# Two helices against a proline loop and an acidic helix: a minibinder for a response regulator domain

The landmark of this site is a proline in a loop, held between a lysine and a leucine, with acidic residues close by on both sides. The target is a response regulatory domain-containing protein from Candidatus Nealsonbacteria, and the binder is a minibinder of 89 residues.

Target sequence: MLKILVIDDDMDVCEIMKICLRDLGHEVVTFNNGPEGIQKCDESYDLVITDRRMPGMLGEEVIHKIKRLFPNIRAVLMTGDLNEAVRPTIIAAGAEEIWPKPLDLDRVKQFLENFYKGGEKENGKDKSY

Starting binder sequence: PVPEFRRRAQALHDELRRLQGTAPGTDPPVAAPAIERTITLMFNTISEMLSANRRSTDPDEQRQIRALVDAVMDDQVAAGRLLLAVRAR

Backbone model:
């Protein structure tokens, strides 16, 4: 079971993600803005999934701030406007994937099913050095 | 609202069945844009159903809408899996 932080100002996206991720057996906490998501984040989270374009704060800034505070939290960015010119900035902030909107829920499920099996973080939670 | 959502969910399911029947084996991967469009329609339909569920004050209506959300969500996952398989060719 993972603890997942979802940040998106779209209420429907947050609810869809809650349904999808909780059906996979994960704990999900959602916020509708970047600053609150950052404020409530702590080292107990395994993954942050954030929208890019939110009022007041871009998702890459959210990821950057969270990764500075909690380097072991993995990060993914969602966007309906994938511009290849901004991809390096998003990756440099610490996002390991960029999910186009509308979300492909199979891709979301595959990422989470492989969170420990195929990634560098396999069996690393609470067992990391 | 529920009868219309049920008709839309069924139409999306039928389209998924059609796409699954033409994708494997000998068919070329020209189906990817159609699968992508279907994934988008499923997501948007789920969003509309969740909005309607929030407006509802009838527990029976809410239960029926949630069952449709779950069904379309399962179909959306299946459509994504199909897209992955088509693109791997």
């Amino acid at each position: 079971m993972l603890k997942i932080l979802v940040i998106d100002d779209d209420m429907d996206v947050c609810e869809i993600m809650k349904i999808c991720l909780r059906d996979l057996g994960h704990e999900v906490v959602t916020f509708n803005n970047g600053p609150e998501g950052i404020q409530k984040c702590d080292e107990s989270y395994d993954l942050v999934i954030t929208d890019r374009r939110m009022p007041g704060m871009l998702g890459e800034e959210v990821i950057h701030k969270i990764k500075r505070l909690f380097p072991n939290i993995r990060a993914v960015l969602m966007t309906g406007d994938l511009n290849e010119a901004v991809r390096p900035t998003i990756i440099a902030a610490g996002a390991e994937e960029i999910w186009p909107k509308p979300l492909d829920l199979d891709r979301v499920k595959q990422f989470l099913e492989n969170f420990y099996k195929g990634g560098e973080k396999e069996n690393g939670k609470d067992k990391s050095y | 609202p529920v009868p219309e959502f049920r008709r839309r969910a069924q139409a999306l399911h039928d389209e998924l069945r059609r796409l699954q029947g033409t994708a494997p084996g000998t068919d070329p991967p020209v189906a990817a844009p159609a699968i992508e469009r279907t994934i988008t329609l499923m997501f948007n339909t789920i969003s509309e159903m969740l909005s309607a569920n929030r407006r509802s004050t009838d527990p029976d209506e809410q239960r029926q809408i949630r069952a449709l959300v779950d069904a379309v969500m399962d179909d959306q996952v299946a459509a994504g899996r199909l897209l992955l398989a088509v693109r791997a060719r």

The proline is P102. Beside its loop runs a target helix carrying M11, D12, E15, I16, I19 and D23, and after the loop a second helix begins with L105, D106 and R107. At this interface, residues numbered 39 to 84 belong to the binder; those numbered 10 to 23, or above 100, belong to the target.

The starting binder uses two helices. On helix 2, F43 sits against I16, P102 and L103, L50 covers E15 and I16, S47 hydrogen-bonds to D12, and R54 forms a salt bridge with D12. On helix 3, M73 lies among I16, I19, C20 and L105, Q76 hydrogen-bonds to the backbone of L103 and L105, and R81 pairs with D106.

The structures are models, and each effect on binding is also computed, from how a structure prediction model scores the interface; nothing here is measured.

## F43->W and Q76->Y

If F43->W and Q76->Y are made together, the binder is predicted to bind the target far worse, so the starting design remains the incumbent. W43, on helix 2, keeps its predecessor's contacts with I16, P102 and L103. Y76, on helix 3, still touches L105 and hydrogen-bonds to the backbone of L103, but the bond to the backbone of L105 is gone. T40 also loses P102, while S51 gains a hydrogen bond to D12. These modest changes don't explain so large a drop, and the pair can't be split into a good and a bad half.

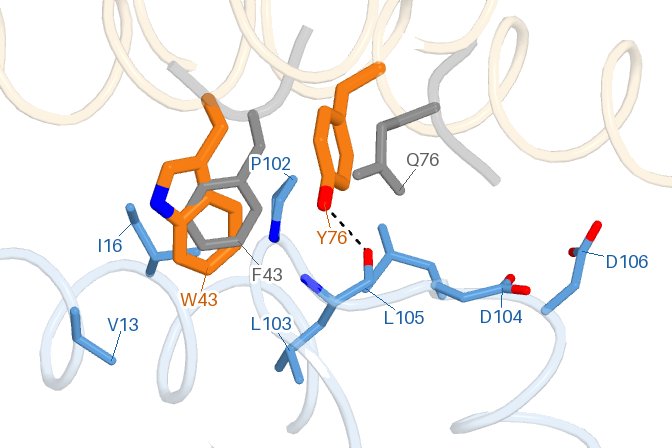
Close-up of F43->W and Q76->Y, with the old side chains in gray, the new ones in orange and target residues V13, I16, P102, L103, D104, L105 and D106 in blue. Here and below, any dashes link polar atoms that lie close in one sampled model; the text follows the consensus of the predictions, so the two can differ.

## L50->R and S51->V

For the L50->R, S51->V candidate, predicted affinity falls far below the incumbent's, and the swaps are dropped. In the incumbent, L50 lies on helix 2 against the target's E15 and I16, while its neighbor S51 only grazes D12. The model gives the new pair no reliable placement, so there are no new contacts to read. A likely contributor is the charge that R50 brings to a spot where leucine meets the greasy I16.

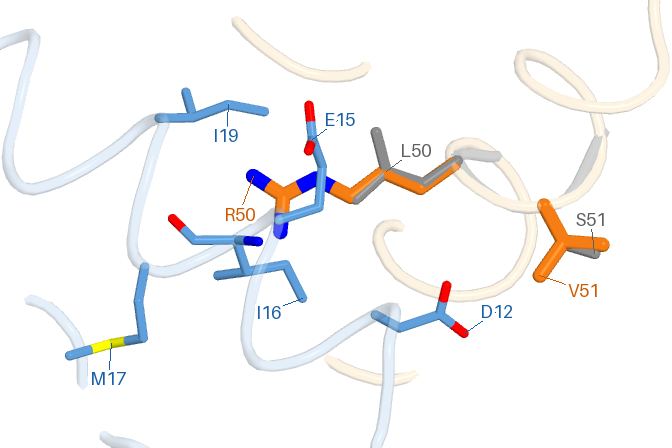
Close-up of L50->R and S51->V laid onto the earlier design's pose, with target residues D12, E15, I16, M17 and I19.

## F43->W, S47->K and D70->R

Here is the call for F43->W, S47->K and D70->R: predicted binding is up, and this candidate becomes the incumbent. W43 keeps I16, P102 and L103 and adds V13. K47 exchanges the serine's hydrogen bond to D12 for a salt bridge with D10, while still resting on D12. On helix 3, D70 merely brushed I19; R70 now pairs with D23. The inference is charge matching: two new positive side chains meet target aspartates. The share owed to W43 stays unknown.

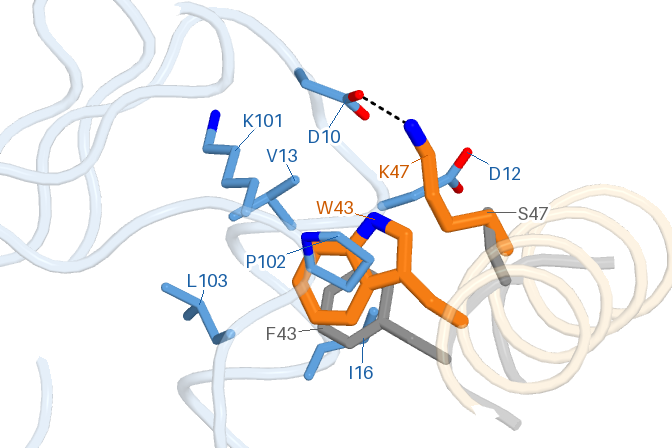
Close-up of F43->W and S47->K, with target residues D10, D12, V13, I16, K101, P102 and L103.

## R66->M and L84->R

With R66->M and L84->R introduced, the binder's predicted affinity for the target rises, and both swaps are carried forward. Both positions are on helix 3, and neither has a lasting target contact in the incumbent. M66 comes only lightly against I19. R84 does more, forming salt bridges with D104 and D106. Those opposite-charge pairs are the likelier source of the gain, though the swaps aren't tested apart.

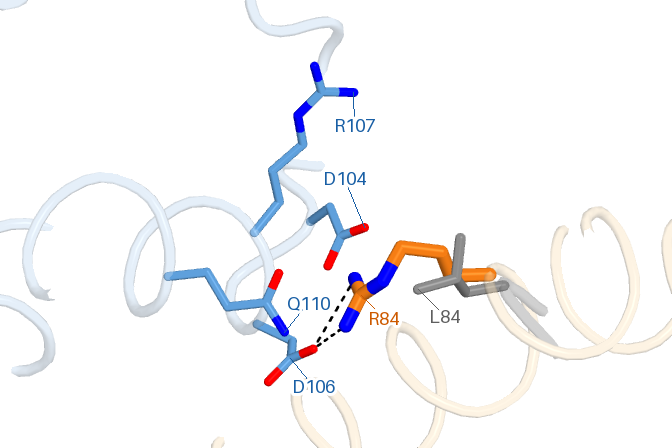
Close-up of L84->R, with target residues D104, D106, R107 and Q110.

## Q76->R and V77->P

If Q76->R and V77->P are made, the binder is expected to bind the target worse, so the incumbent stays. R76 reproduces what Q76 did: contact with L105 and a hydrogen bond to the backbone of L103. V77, next along helix 3, touches both L105 and D106, whereas P77 keeps only D106. R81 also loses some of its contact with D106. The lost greasy contact with L105 may explain part of the decline.

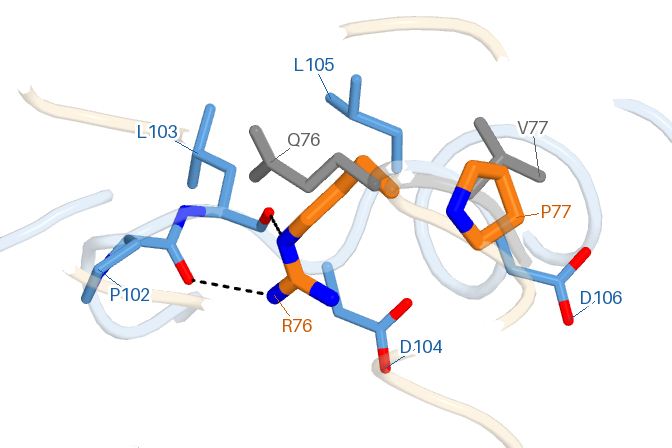
Close-up of Q76->R and V77->P, with target residues P102, L103, D104, L105 and D106.

## K47->H, R54->Y and G80->K

For the K47->H, R54->Y, G80->K candidate, predicted affinity falls far below the incumbent's, and none of the swaps is kept. On helix 2, K47 pairs with D10 and R54 with D12, R54 also covering M11. On helix 3, G80 has only a light touch on D104. The model can't place the new side chains dependably. One possible reason is that positive charge is weakened at 47 and removed at 54, both facing acids, in a single step.

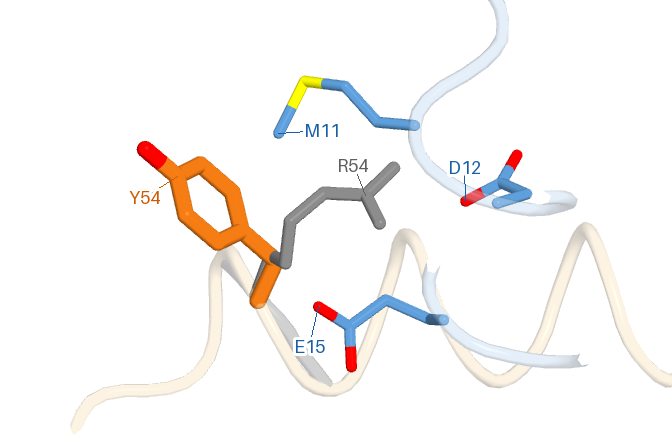
Close-up of R54->Y laid onto the earlier design's pose, with target residues M11, D12 and E15.

## K47->I, R54->K and G80->D

Here is the call for K47->I, R54->K and G80->D: predicted binding is down, and the incumbent holds. I47 gives up the salt bridge with D10 but rests on D12 and I16. K54 keeps the pairing with D12 and loses M11. D80 hydrogen-bonds to the backbone of L105, yet it sits against D104, another negative charge. That repulsion is a plausible cost, alongside the lost D10 pairing.

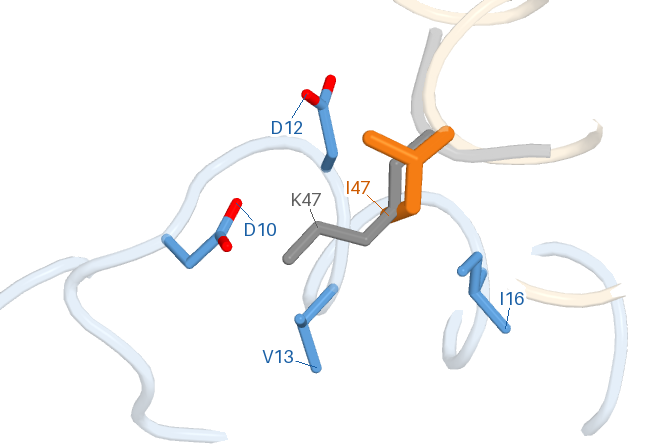
Close-up of K47->I, with target residues D10, D12, V13 and I16.

## I39->Y and W43->F

With I39->Y and W43->F introduced, the binder's predicted affinity for the target holds about steady, so the incumbent is retained. Both positions are on helix 2. I39 touches P102, while Y39 moves to D104. F43 keeps I16, P102 and L103 but loses W43's contacts with V13 and K101. Elsewhere, T40 regains P102 and Q76 regains the backbone of L105, while R81 loses D106 and R84 loses its pairing with D104. Gains and losses may simply offset each other.

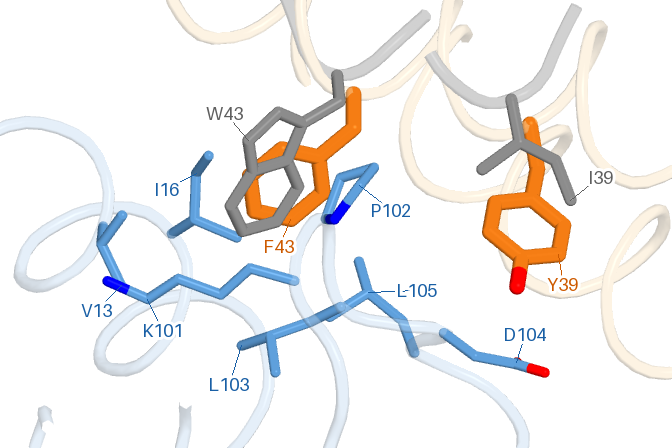
Close-up of W43->F and I39->Y, with target residues V13, I16, K101, P102, L103, D104 and L105.

## K47->E and M73->P

If K47->E and M73->P are made, the binder is predicted to bind the target about equally well, and the incumbent stays. E47 places a negative charge near D10 and D12, where K47 had a salt bridge. On helix 3, P73 keeps C20 but loses I16 and I19. R81 loses D106, and R84 its bond with D104. New contacts from T40 to P102, W43 to L105 and Q76 to the backbone of L105 may compensate, but the contacts don't clearly explain a level result.

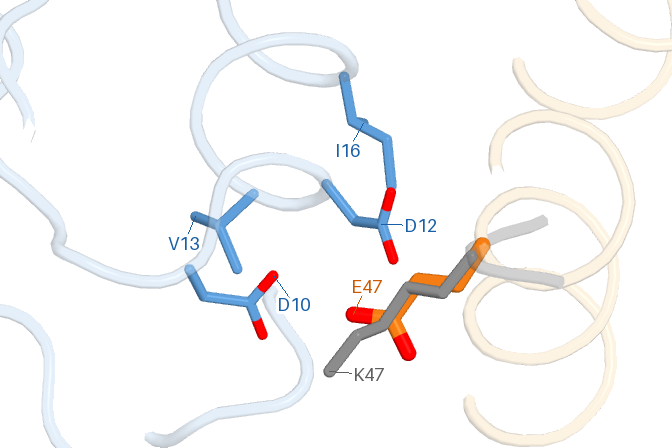
Close-up of K47->E, with target residues D10, D12, V13 and I16.

## S51->A, G80->A and R84->M

For the S51->A, G80->A, R84->M candidate, predicted affinity falls relative to the incumbent, and the swaps are set aside. A51 touches D12 as lightly as S51 did, and A80 adds only a faint contact with D106. The clearest change is at 84, where R84's salt bridges with D104 and D106 give way to a glancing touch on D104. Methionine has no charge to offer those acids, which probably contributes.

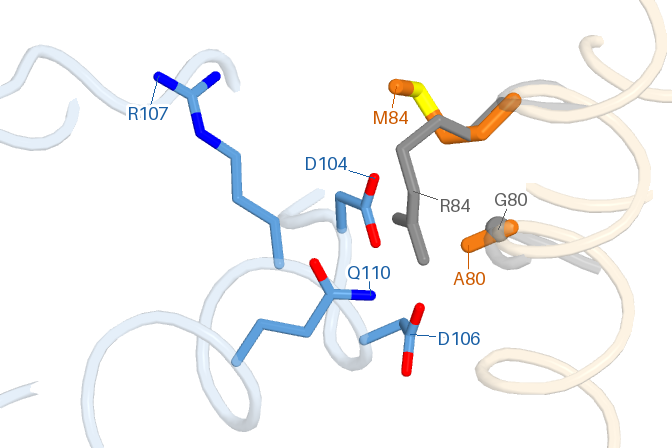
Close-up of R84->M and G80->A, with target residues D104, D106, R107 and Q110.

## R54->Q, V77->A and R81->K

Here is the call for R54->Q, V77->A and R81->K: predicted binding is roughly flat, and the incumbent remains. Q54 loses the salt bridge with D12 and only skims M11. A77 still reaches L105 and D106 despite its smaller side chain. K81 keeps its positive charge but has no clear salt bridge with D106, only light contact there and at D104. The lost salt bridges would suggest a decline, so the contacts leave this result unexplained.

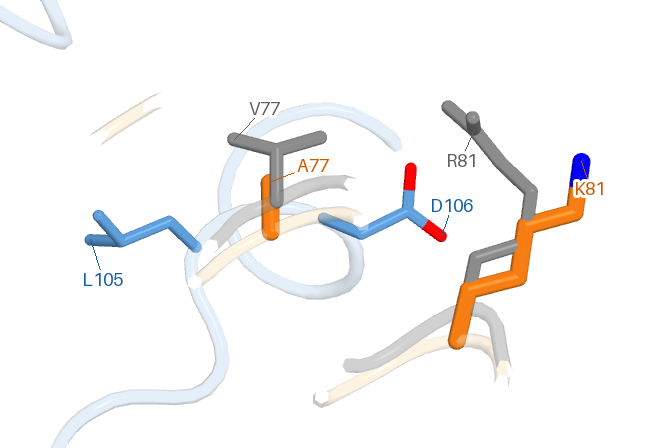
Close-up of V77->A and R81->K, with target residues L105 and D106.

## T57->R, Q76->Y and G80->W

With T57->R, Q76->Y and G80->W introduced, the binder's predicted affinity for the target rises, and this candidate becomes the incumbent. R57, in a loop, touches nothing on the target. Y76 holds the backbone of L103 and now covers P102, L103 and L105. W80 replaces a bare glycine with a ring system against L103 and D104, plus a hydrogen bond to the backbone of L103. S51 gains a hydrogen bond to D12, while W43 loses V13, M73 loses C20 and V77 loses D106. The added aromatic surface around the proline loop is the likely benefit. Y76 also appeared in the first candidate, which fared badly, so its value seems to depend on its surroundings.

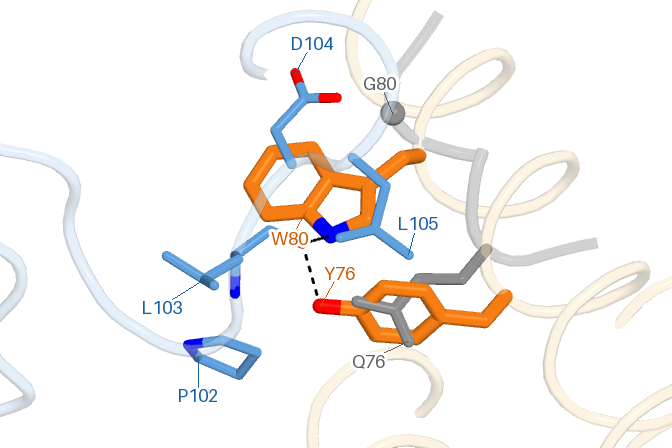
Close-up of Q76->Y and G80->W, with target residues P102, L103, D104 and L105.

## K47->Y, R54->E and R70->Y

If K47->Y, R54->E and R70->Y are made, the binder is predicted to bind the target far worse, and the incumbent stands. The three replaced residues pair with D10, D12 and D23 in turn. The model finds no trustworthy position for their replacements. Removing three positive charges from an acidic surface at once is a reasonable explanation, though no single swap can be blamed.

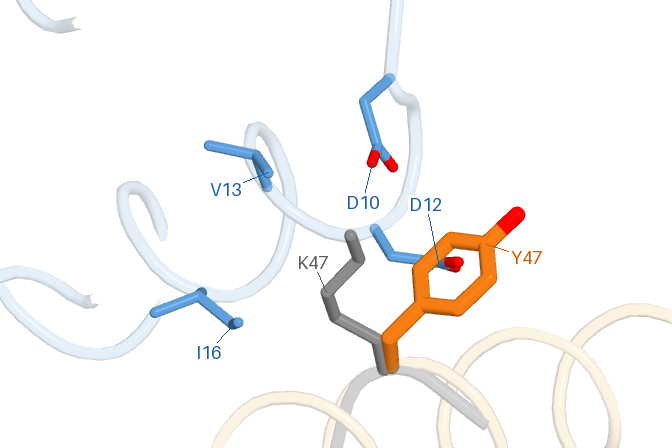
Close-up of K47->Y laid onto the earlier design's pose, with target residues D10, D12, V13 and I16.

## K47->E and L50->Y

For the K47->E, L50->Y candidate, predicted affinity falls far below the incumbent's, and both swaps are rejected. E47 sits near the like-charged D10. Y50 actually touches more of the target than L50 did, adding D12 and I19 to E15 and I16. Around it, though, S51 loses its hydrogen bond to D12, M73 loses I19 and V77 loses L105. Perhaps the bulk of tyrosine disturbs its neighbors' fit.

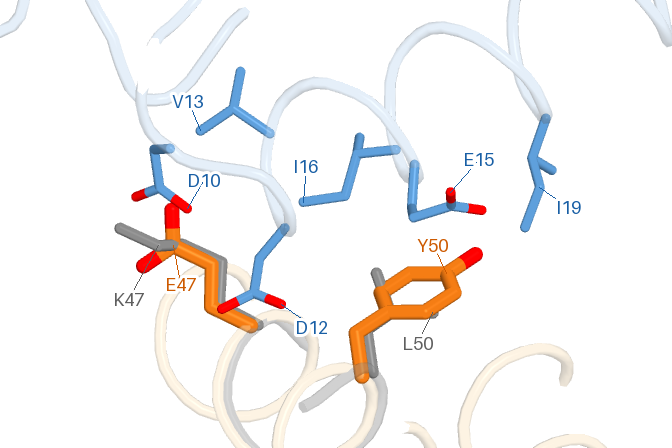
Close-up of L50->Y and K47->E, with target residues D10, D12, V13, E15, I16 and I19.

## K47->Y, R54->Y and R70->K

Here is the call for K47->Y, R54->Y and R70->K: predicted binding is far down, and the incumbent is unchanged. K70 preserves the positive charge opposite D23, but Y47 and Y54 can't replace the salt bridges with D10 and D12. Again the model settles on no dependable arrangement. Losing positive charge at 47 and 54 together remains a plausible cause.

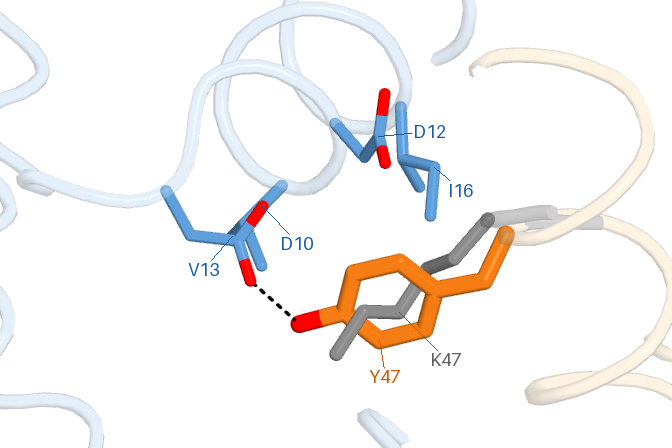
Close-up of K47->Y, with target residues D10, D12, V13 and I16.

## K47->E, L50->I and R84->A

With K47->E, L50->I and R84->A introduced, the binder's predicted affinity for the target falls a long way, and the incumbent is kept. I50 still covers E15 and I16 and adds D12. E47 faces D10 and D12 with like charge, and S51 loses its hydrogen bond to D12. A84 reaches nothing, so the salt bridges with D104 and D106 vanish. That loss is a likely contributor, but its share can't be isolated.

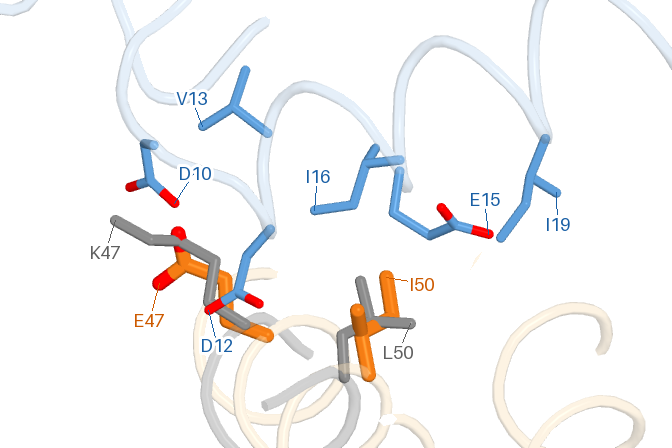
Close-up of L50->I and K47->E, with target residues D10, D12, V13, E15, I16 and I19.

## K47->S, L50->E and Y76->R

If K47->S, L50->E and Y76->R are made, the binder is predicted to bind the target far worse, and the incumbent survives. S47 gives up the charge that paired with D10, and R76 replaces the ring that covered P102, L103 and L105. E50 brings a negative charge to a place shared by I16 and the acidic E15, a plausible source of trouble. The modelled interface is too uncertain to show more.

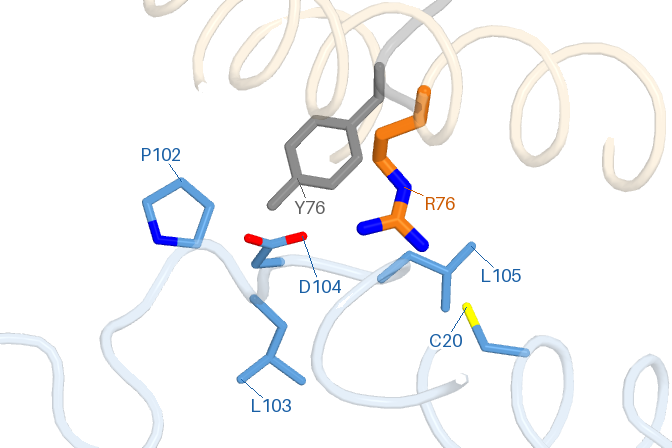
Close-up of Y76->R, with target residues C20, P102, L103, D104 and L105.

## The best design

The best design is the candidate that brought in R57, Y76 and W80 on top of W43, K47, M66, R70 and R84. It is predicted to bind far better than the starting design, and its modelled interface is confident.

Final binder sequence: PVPEFRRRAQALHDELRRLQGTAPGTDPPVAAPAIERTITLMWNTIKEMLSANRRSRDPDEQRQIMALVRAVMDDYVAAWRLLRAVRAR

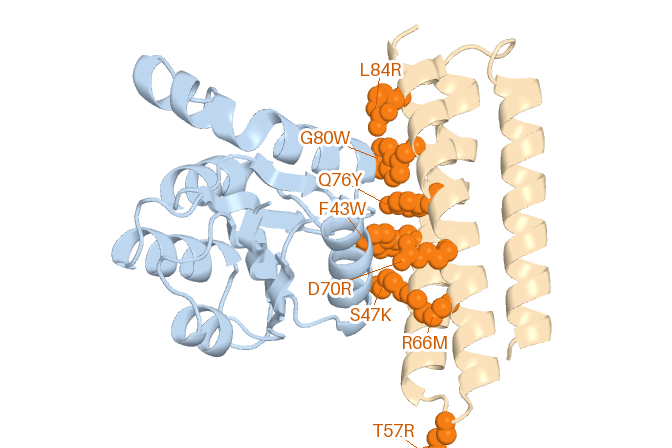
The whole final complex, with the target in pale blue, the binder in pale orange and the side chains that differ from the start as orange spheres.

## What this target wants from a binder

The predictions favor a greasy, partly aromatic center with positive charge around it. Near P102 and L103, W43, Y76 and W80 together suit the site. F43 serves about as well as W43 when paired with Y39, so tryptophan isn't strictly required there. Y76 does well only in some contexts.

Position 50 is best left as leucine, against I16 and E15. Every candidate that changes it is predicted to fare far worse, always with other swaps present; charge looks especially unwelcome.

Positive side chains suit 47, 70 and 84, opposite D10, D23 and the D104/D106 pair. Losing the charge at 84 accompanies a predicted decline each time. Positions 47 and 54 are subtler: one can lose its charge with little predicted effect in some combinations, but candidates that weaken or remove it at both do badly.

At 77, a side chain that keeps touching L105 seems preferable. At 80, the aromatic tryptophan belongs to a favored set, while aspartate beside D104 is best avoided. Since most swaps were tested in groups, these are preferences to test singly, not settled rules.